Biochemist: How does a nanobody grip a surface where greasy side chains lie among charged ones and exposed backbone? That is the problem posed by this FAS1-like dehydratase domain-containing protein from Halobacteria.

The target sequence is: MDVSLPPEEGDTYTYERTFTTEEVESFAELSHDDQPVHSVPDDEGRLMVQGLLTATLPTAIGSALGVLAYHMDNHFHRPVYTGEPITCETTLTDVEERDDRYDIRGENVCTNADGEEVLTGSFEGVVWKE

The starting nanobody is: ELQLVESGGGLVQAGGSLTVSCAASGFTFGILLMGWSRQAPGKERELVAMIFGDGIIYYADTVEGRFTISRDNAKNTLYLQMNSLKPEDTAMYYCVAIALAGWRVNSPLHFYWGQGTQVTVSG

A model of the two together, with the target as the first chain:
């Protein structure tokens, strides 16, 4: 069962994650994205998180909602560091009910603890009815 | 826990085609992405292709236009169709996945690797 709740326009969902150095190192092994910023700690012992790893935050929300996206734009505005709590918020900006699905548009905004946007994006997708 | 089992590797002539498969089984809360990483002898691992849980796909520049990743959700199986193969594509191909341990704030990410399937391109 891929649909957990009927989606409604204006619905907002949040997901928070603090990436660890172990997670960044594991992603670097997987992706060969191990540039020095992702493998050599800064003066505070932090690593910069890979953009593709940060993109898993809106994906976690989308997966929980059962969304299958056919269009997504992501814009990375600021670096994300390990140990930094990041909050991703998805807002459904348009929901059109069909016989067999919901056609959905939405926006994703990920912010750091200072309220600065690190990732913004928009998407179009579907949630299939049972 | 999630287990990944690759199959379909083998010996193929340059210019040929081959499809490798990855069967996923076991319990995990939510798969955020699945993909293929490869490692040739004496080389560093290279992420070849991945597909996010919402369907968005990424390819490495070295394979774009030649390889196609796809996922059969009903069979929980990931595929990599490899066309126009070159000797440089010779490598062990690993299925990889990132999944949530649970739906909680700061649930750990789990990284999964299969044991790999060998692809050898001769000629």

Structural biologist: The site spans helices and strands, which the nanobody meets with its three CDR loops and its framework. Every structure and binding outcome here is computed, not measured. Numbering runs sequentially along each chain, without an antibody scheme.

Biochemist: Does the nanobody variant L32S/W103Y/L109F bind more tightly or more loosely than the start?

Structural biologist: Far more loosely, by prediction. Originally, L32 in CDR1 rests on target T56 and A60. In CDR3, W103 meets target Y15, A60 and A64, and L109 meets target R17, F19 and E23. The variant has no reliable pose, and I cannot blame any one edit.

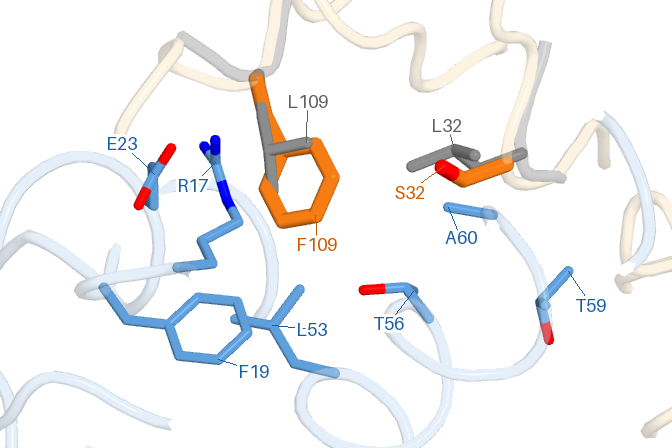
L109F and L32S near target R17, F19, E23, T56 and A60, with old side chains gray, new ones orange and target residues blue. In every panel, a dashed line is a polar contact in that particular model; the text follows the consensus of the predictions, so the two can differ.

Biochemist: Does V105P make it a weaker binder?

Structural biologist: No, a stronger one in the prediction, and it becomes the best design so far. Valine lies against target E16, which proline only grazes, so contacts don't explain the gain. Proline may stiffen CDR3 in a useful shape.

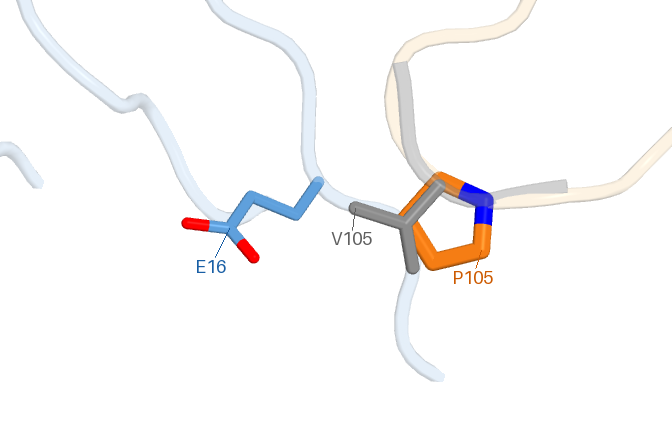
V105P beside target E16.

Biochemist: Any binding benefit from Y58H?

Structural biologist: No predicted benefit and no harm, so tyrosine stays. Either ring at this CDR2 position sits against target L52.

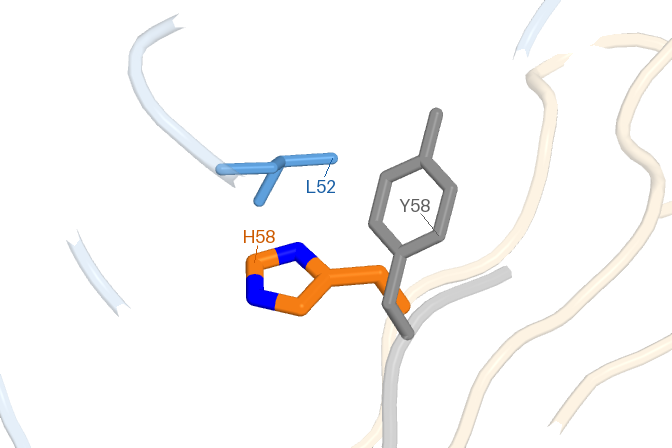
Y58H beside target L52.

Biochemist: Can I order L32S/R104M without worrying about losing binding?

Structural biologist: No, predicted binding drops sharply, and no dependable pose emerges. R104 in CDR3 only brushes target Y15, whereas L32 covers target T56 and A60. I suspect the lost leucine, though this pair doesn't isolate it.

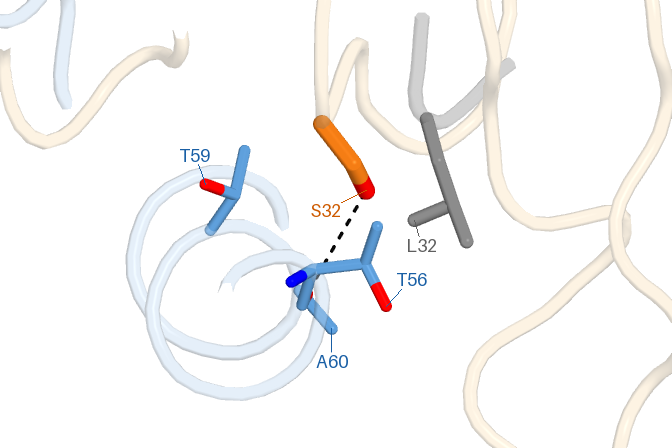
L32S near target T56, T59 and A60.

Biochemist: Does I56G bind more tightly than the best design so far?

Structural biologist: No, about as tightly in the model, so it isn't kept. Glycine gives up most of this CDR2 residue's contact with target A69 and M72. Binder D54 gains contact with target T59 and G62, perhaps compensating.

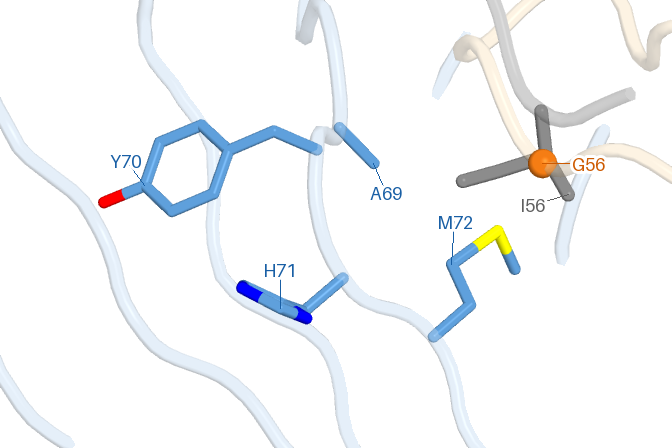
I56G beside target A69 through M72.

Biochemist: Is F52V tighter or looser?

Structural biologist: Neither; it is predicted to bind about as well, and F52 stays. This CDR2 ring lies on target A55, T56 and T59, while valine meets target L52, A55 and T56. That helix seems to accept either hydrophobic shape.

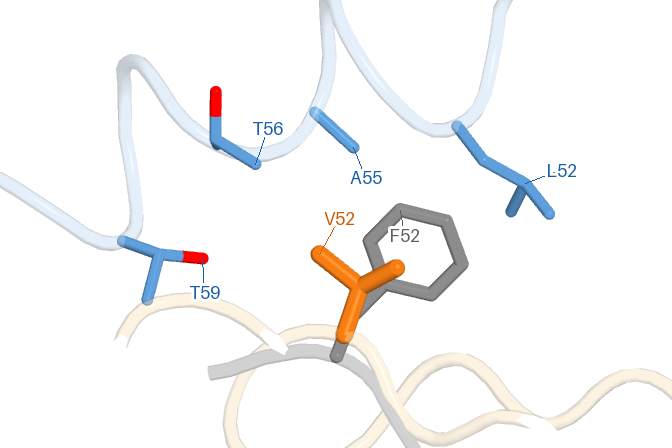
F52V near target L52, A55, T56 and T59, with the old binder laid onto the new pose.

Biochemist: Does M50V/Y58Q weaken binding?

Structural biologist: No, predicted binding is essentially unchanged, and neither edit is kept. Binder position 50 loses its glancing contact with target F27 and L52, and glutamine only skims the target L52 that tyrosine leans on. These CDR2 contacts appear to contribute little.

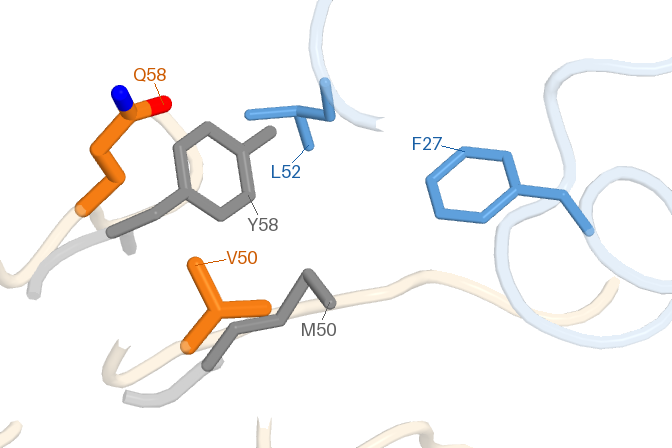
Y58Q and M50V near target F27 and L52.

Biochemist: Any benefit from N106L/S107W/F111D?

Structural biologist: None. It's a large predicted liability, with no trustworthy pose. Before these CDR3 edits, N106 hydrogen-bonds to the backbone of target E16 and T18, the S107 backbone bonds to target R17, and F111 covers target E23, S26 and F27. Lost bonds, added bulk or a negative charge near target E23 could each contribute.

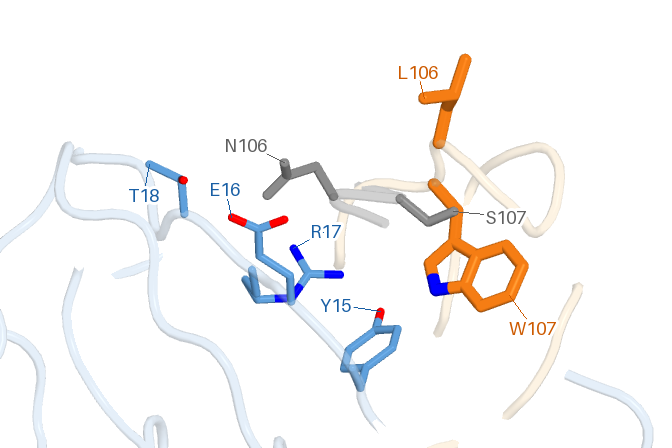
S107W and N106L near target Y15 through T18, with the variant laid onto the earlier design's pose.

Biochemist: Can I order I56G/L100V without losing binding?

Structural biologist: Yes, binding is expected to improve, and both edits carry forward. Glycine again loosens contact with target A69 and M72, and V100 in CDR3, like leucine, only grazes target Y15 and R17. Binder M50 now meets target F27, and binder D54 meets target T59. Since I56G alone is neutral, the gain likely needs L100V, by itself or in combination.

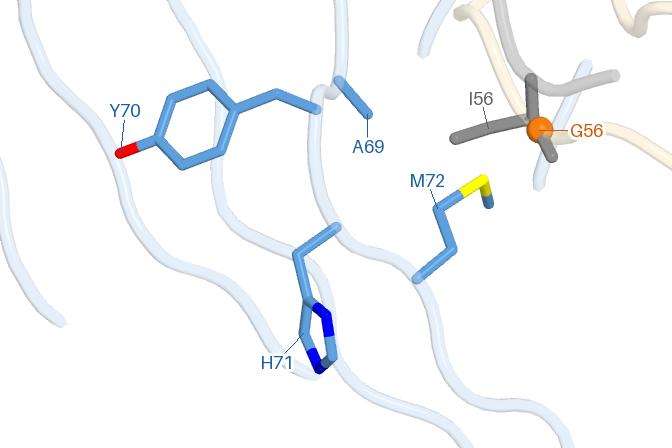
I56G beside target A69, Y70, H71 and M72.

Biochemist: Does F111M bind more tightly than that design?

Structural biologist: No, less tightly by prediction. Methionine still reaches target E23, S26 and F27, although binder M50 slips off target F27. A flat, rigid ring may cover this helix better than a flexible chain.

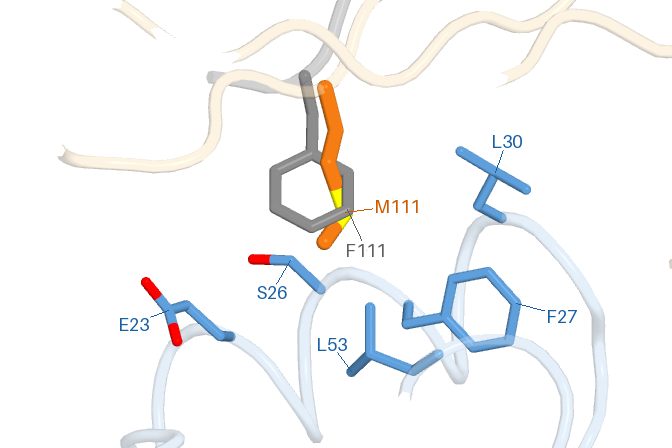
F111M near target E23, S26, F27, L30 and L53.

Biochemist: Which way does G55P move binding?

Structural biologist: It loosens it in the model. Glycine in CDR2 brushes target A69, and proline brushes target Y70 instead. Elsewhere, binder S37 and I98 lose their hold on target L30, and binder D54 leaves target T59. Proline's constrained backbone may shift how the nanobody sits.

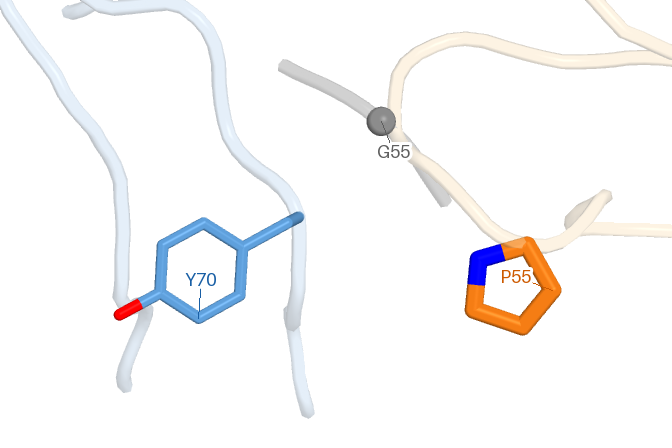
G55P beside target Y70, with the old binder laid onto the new pose.

Biochemist: Does D54N/Y58S/I98S make a weaker binder?

Structural biologist: Yes, far weaker by prediction, with no reliable pose. Beforehand, D54 in CDR2 pairs backbones with target A69, Y58 touches target L52, and I98 in CDR3 covers target F27 and L30. Serine would plausibly suit that greasy patch poorly, but the three effects can't be separated.

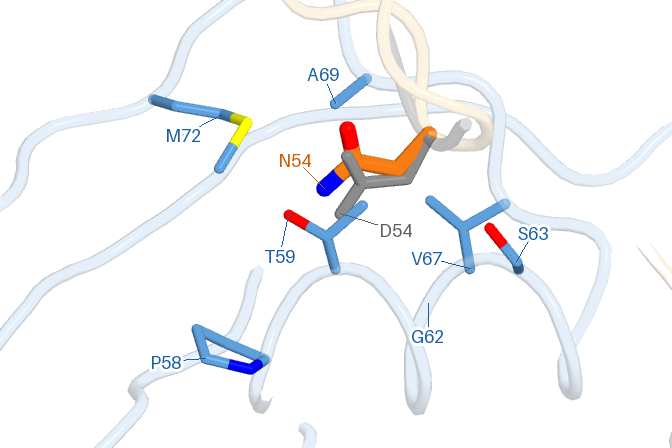
D54N near target T59, G62, A69 and M72.

Biochemist: Is anything gained from I31T/L32V/N106Q?

Structural biologist: Nothing; the predicted loss is large. In CDR1, position 31 still grazes target S63, and V32 still meets target T56 and A60. Q106 hydrogen-bonds to target T18 but lacks asparagine's contacts with target E16 and R17, and binder S37 loses its bond to target L30. Side-chain length may matter here, though no edit is isolated.

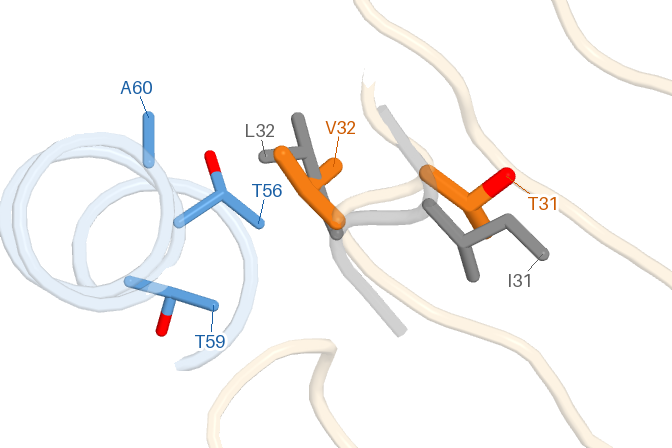
L32V and I31T near target T56, T59 and A60.

Biochemist: Could I safely order N106I?

Structural biologist: No, binding is expected to drop. Isoleucine keeps no lasting target contact, giving up the hydrogen bonds to target E16 and T18 and the packing against target R17. Asparagine's short, polar side chain seems suited to this exposed backbone.

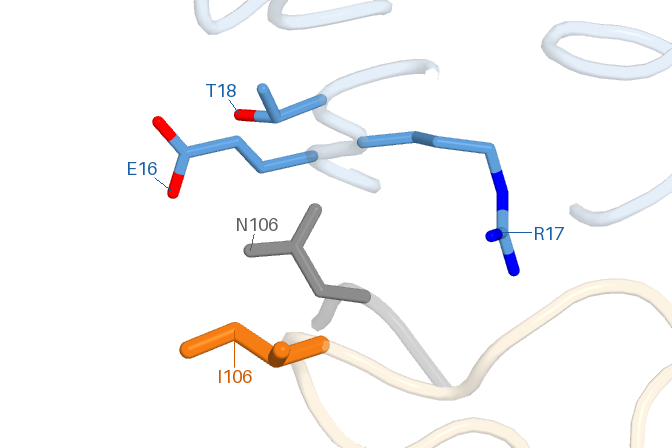
N106I beside target E16, R17 and T18.

Biochemist: Does G55L/W103F/P105N bind more tightly than the best design so far?

Structural biologist: Yes, more tightly in the prediction, and all three carry forward. L55 lies along target Y70, H71 and M72, where glycine offers no side chain. F103 keeps tryptophan's contacts with target M1, A60, S63 and A64. N105 hydrogen-bonds to the backbone of target E16, a residue proline hardly reaches. Both new strand contacts could help, but the credit belongs to the set.

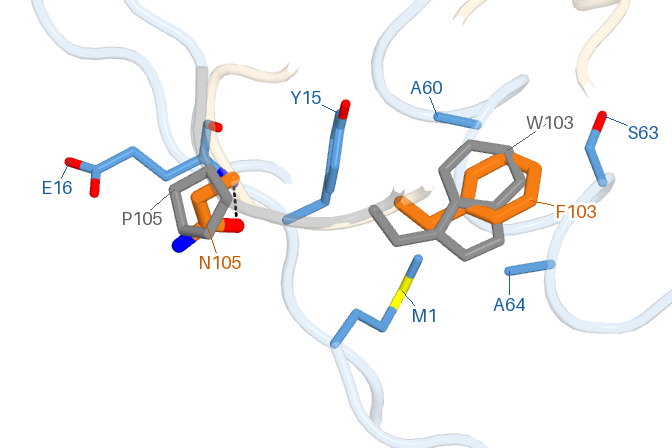
W103F and P105N near target M1, Y15, E16, A60, S63 and A64.

Biochemist: Is L55I/I57R/V100I tighter or looser than that?

Structural biologist: Looser, according to the model. I55 meets target A69, Y70 and H71 but leaves M72. R57 in CDR2 loses isoleucine's faint contact with target L52, and position 100 still only skims target Y15 and R17. Binder F52 also changes partners, so CDR2 may be seated less well.

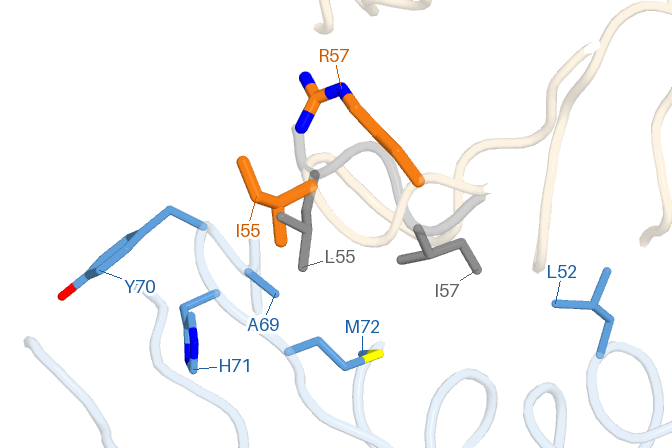
L55I and I57R near target L52 and A69 through M72.

Biochemist: Does L32N weaken binding?

Structural biologist: Yes, predicted binding is far weaker. Leucine covers target T56, T59 and A60, whereas asparagine holds no stable contact, and binder F103 also loses target M1 and A60. The two side chains are similar in size, so this methyl-rich patch probably needs a nonpolar partner. That fits both variants containing L32S too.

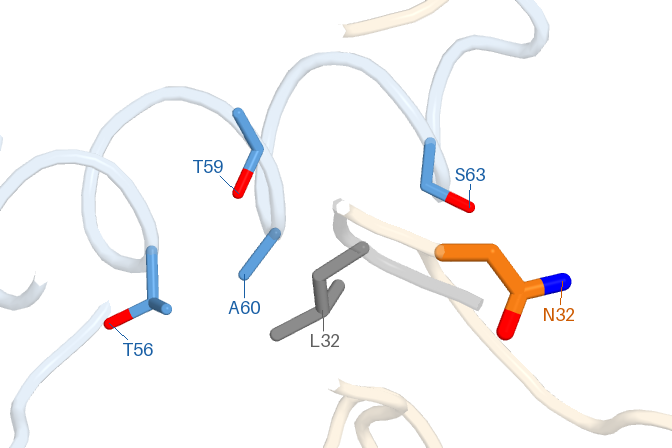
L32N near target T56, T59, A60 and S63.

Biochemist: Which design is best overall?

Structural biologist: The one carrying G55L/I56G/L100V/W103F/V105N relative to the start. It is predicted to bind far better, with a confidently modelled interface.

Its sequence is: ELQLVESGGGLVQAGGSLTVSCAASGFTFGILLMGWSRQAPGKERELVAMIFGDLGIYYADTVEGRFTISRDNAKNTLYLQMNSLKPEDTAMYYCVAIAVAGFRNNSPLHFYWGQGTQVTVSG

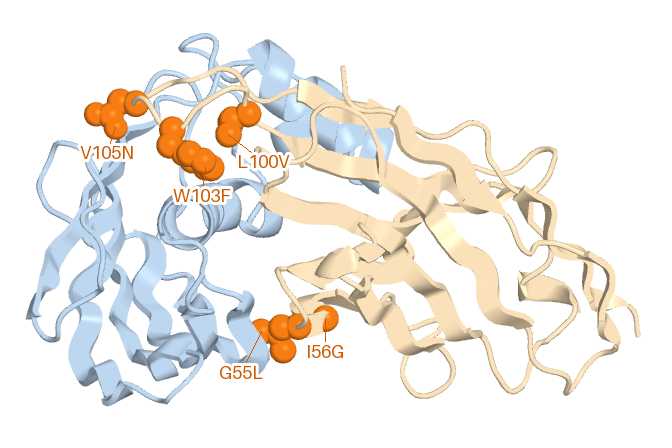
The whole final complex, with the target pale blue, the binder pale orange and side chains that differ from the start as orange spheres.

Biochemist: So what does this target want from a binder?

Structural biologist: The predictions favor nonpolar side chains on its helices and hydrogen bonds along its exposed backbone. Single edits make the clearest case for three binder residues: leucine at 32 against target T56, T59 and A60, phenylalanine at 111 against target E23, S26 and F27, and asparagine at 106 beside target E16 through T18.

As a group, they also favor binder L55 on the target's Y70 to M72 strand, F103 on the helix and N105 at target E16. Binder V96, I98 and W113 cover the patch around target F27 and L30, and binder D54 pairs with target A69, though none is tested alone. Binder positions 50, 52, 56 and 58 can tolerate smaller side chains.

The things to avoid in the binder are a polar residue at 32, isoleucine at 106, proline at 55 and loss of the ring at 111.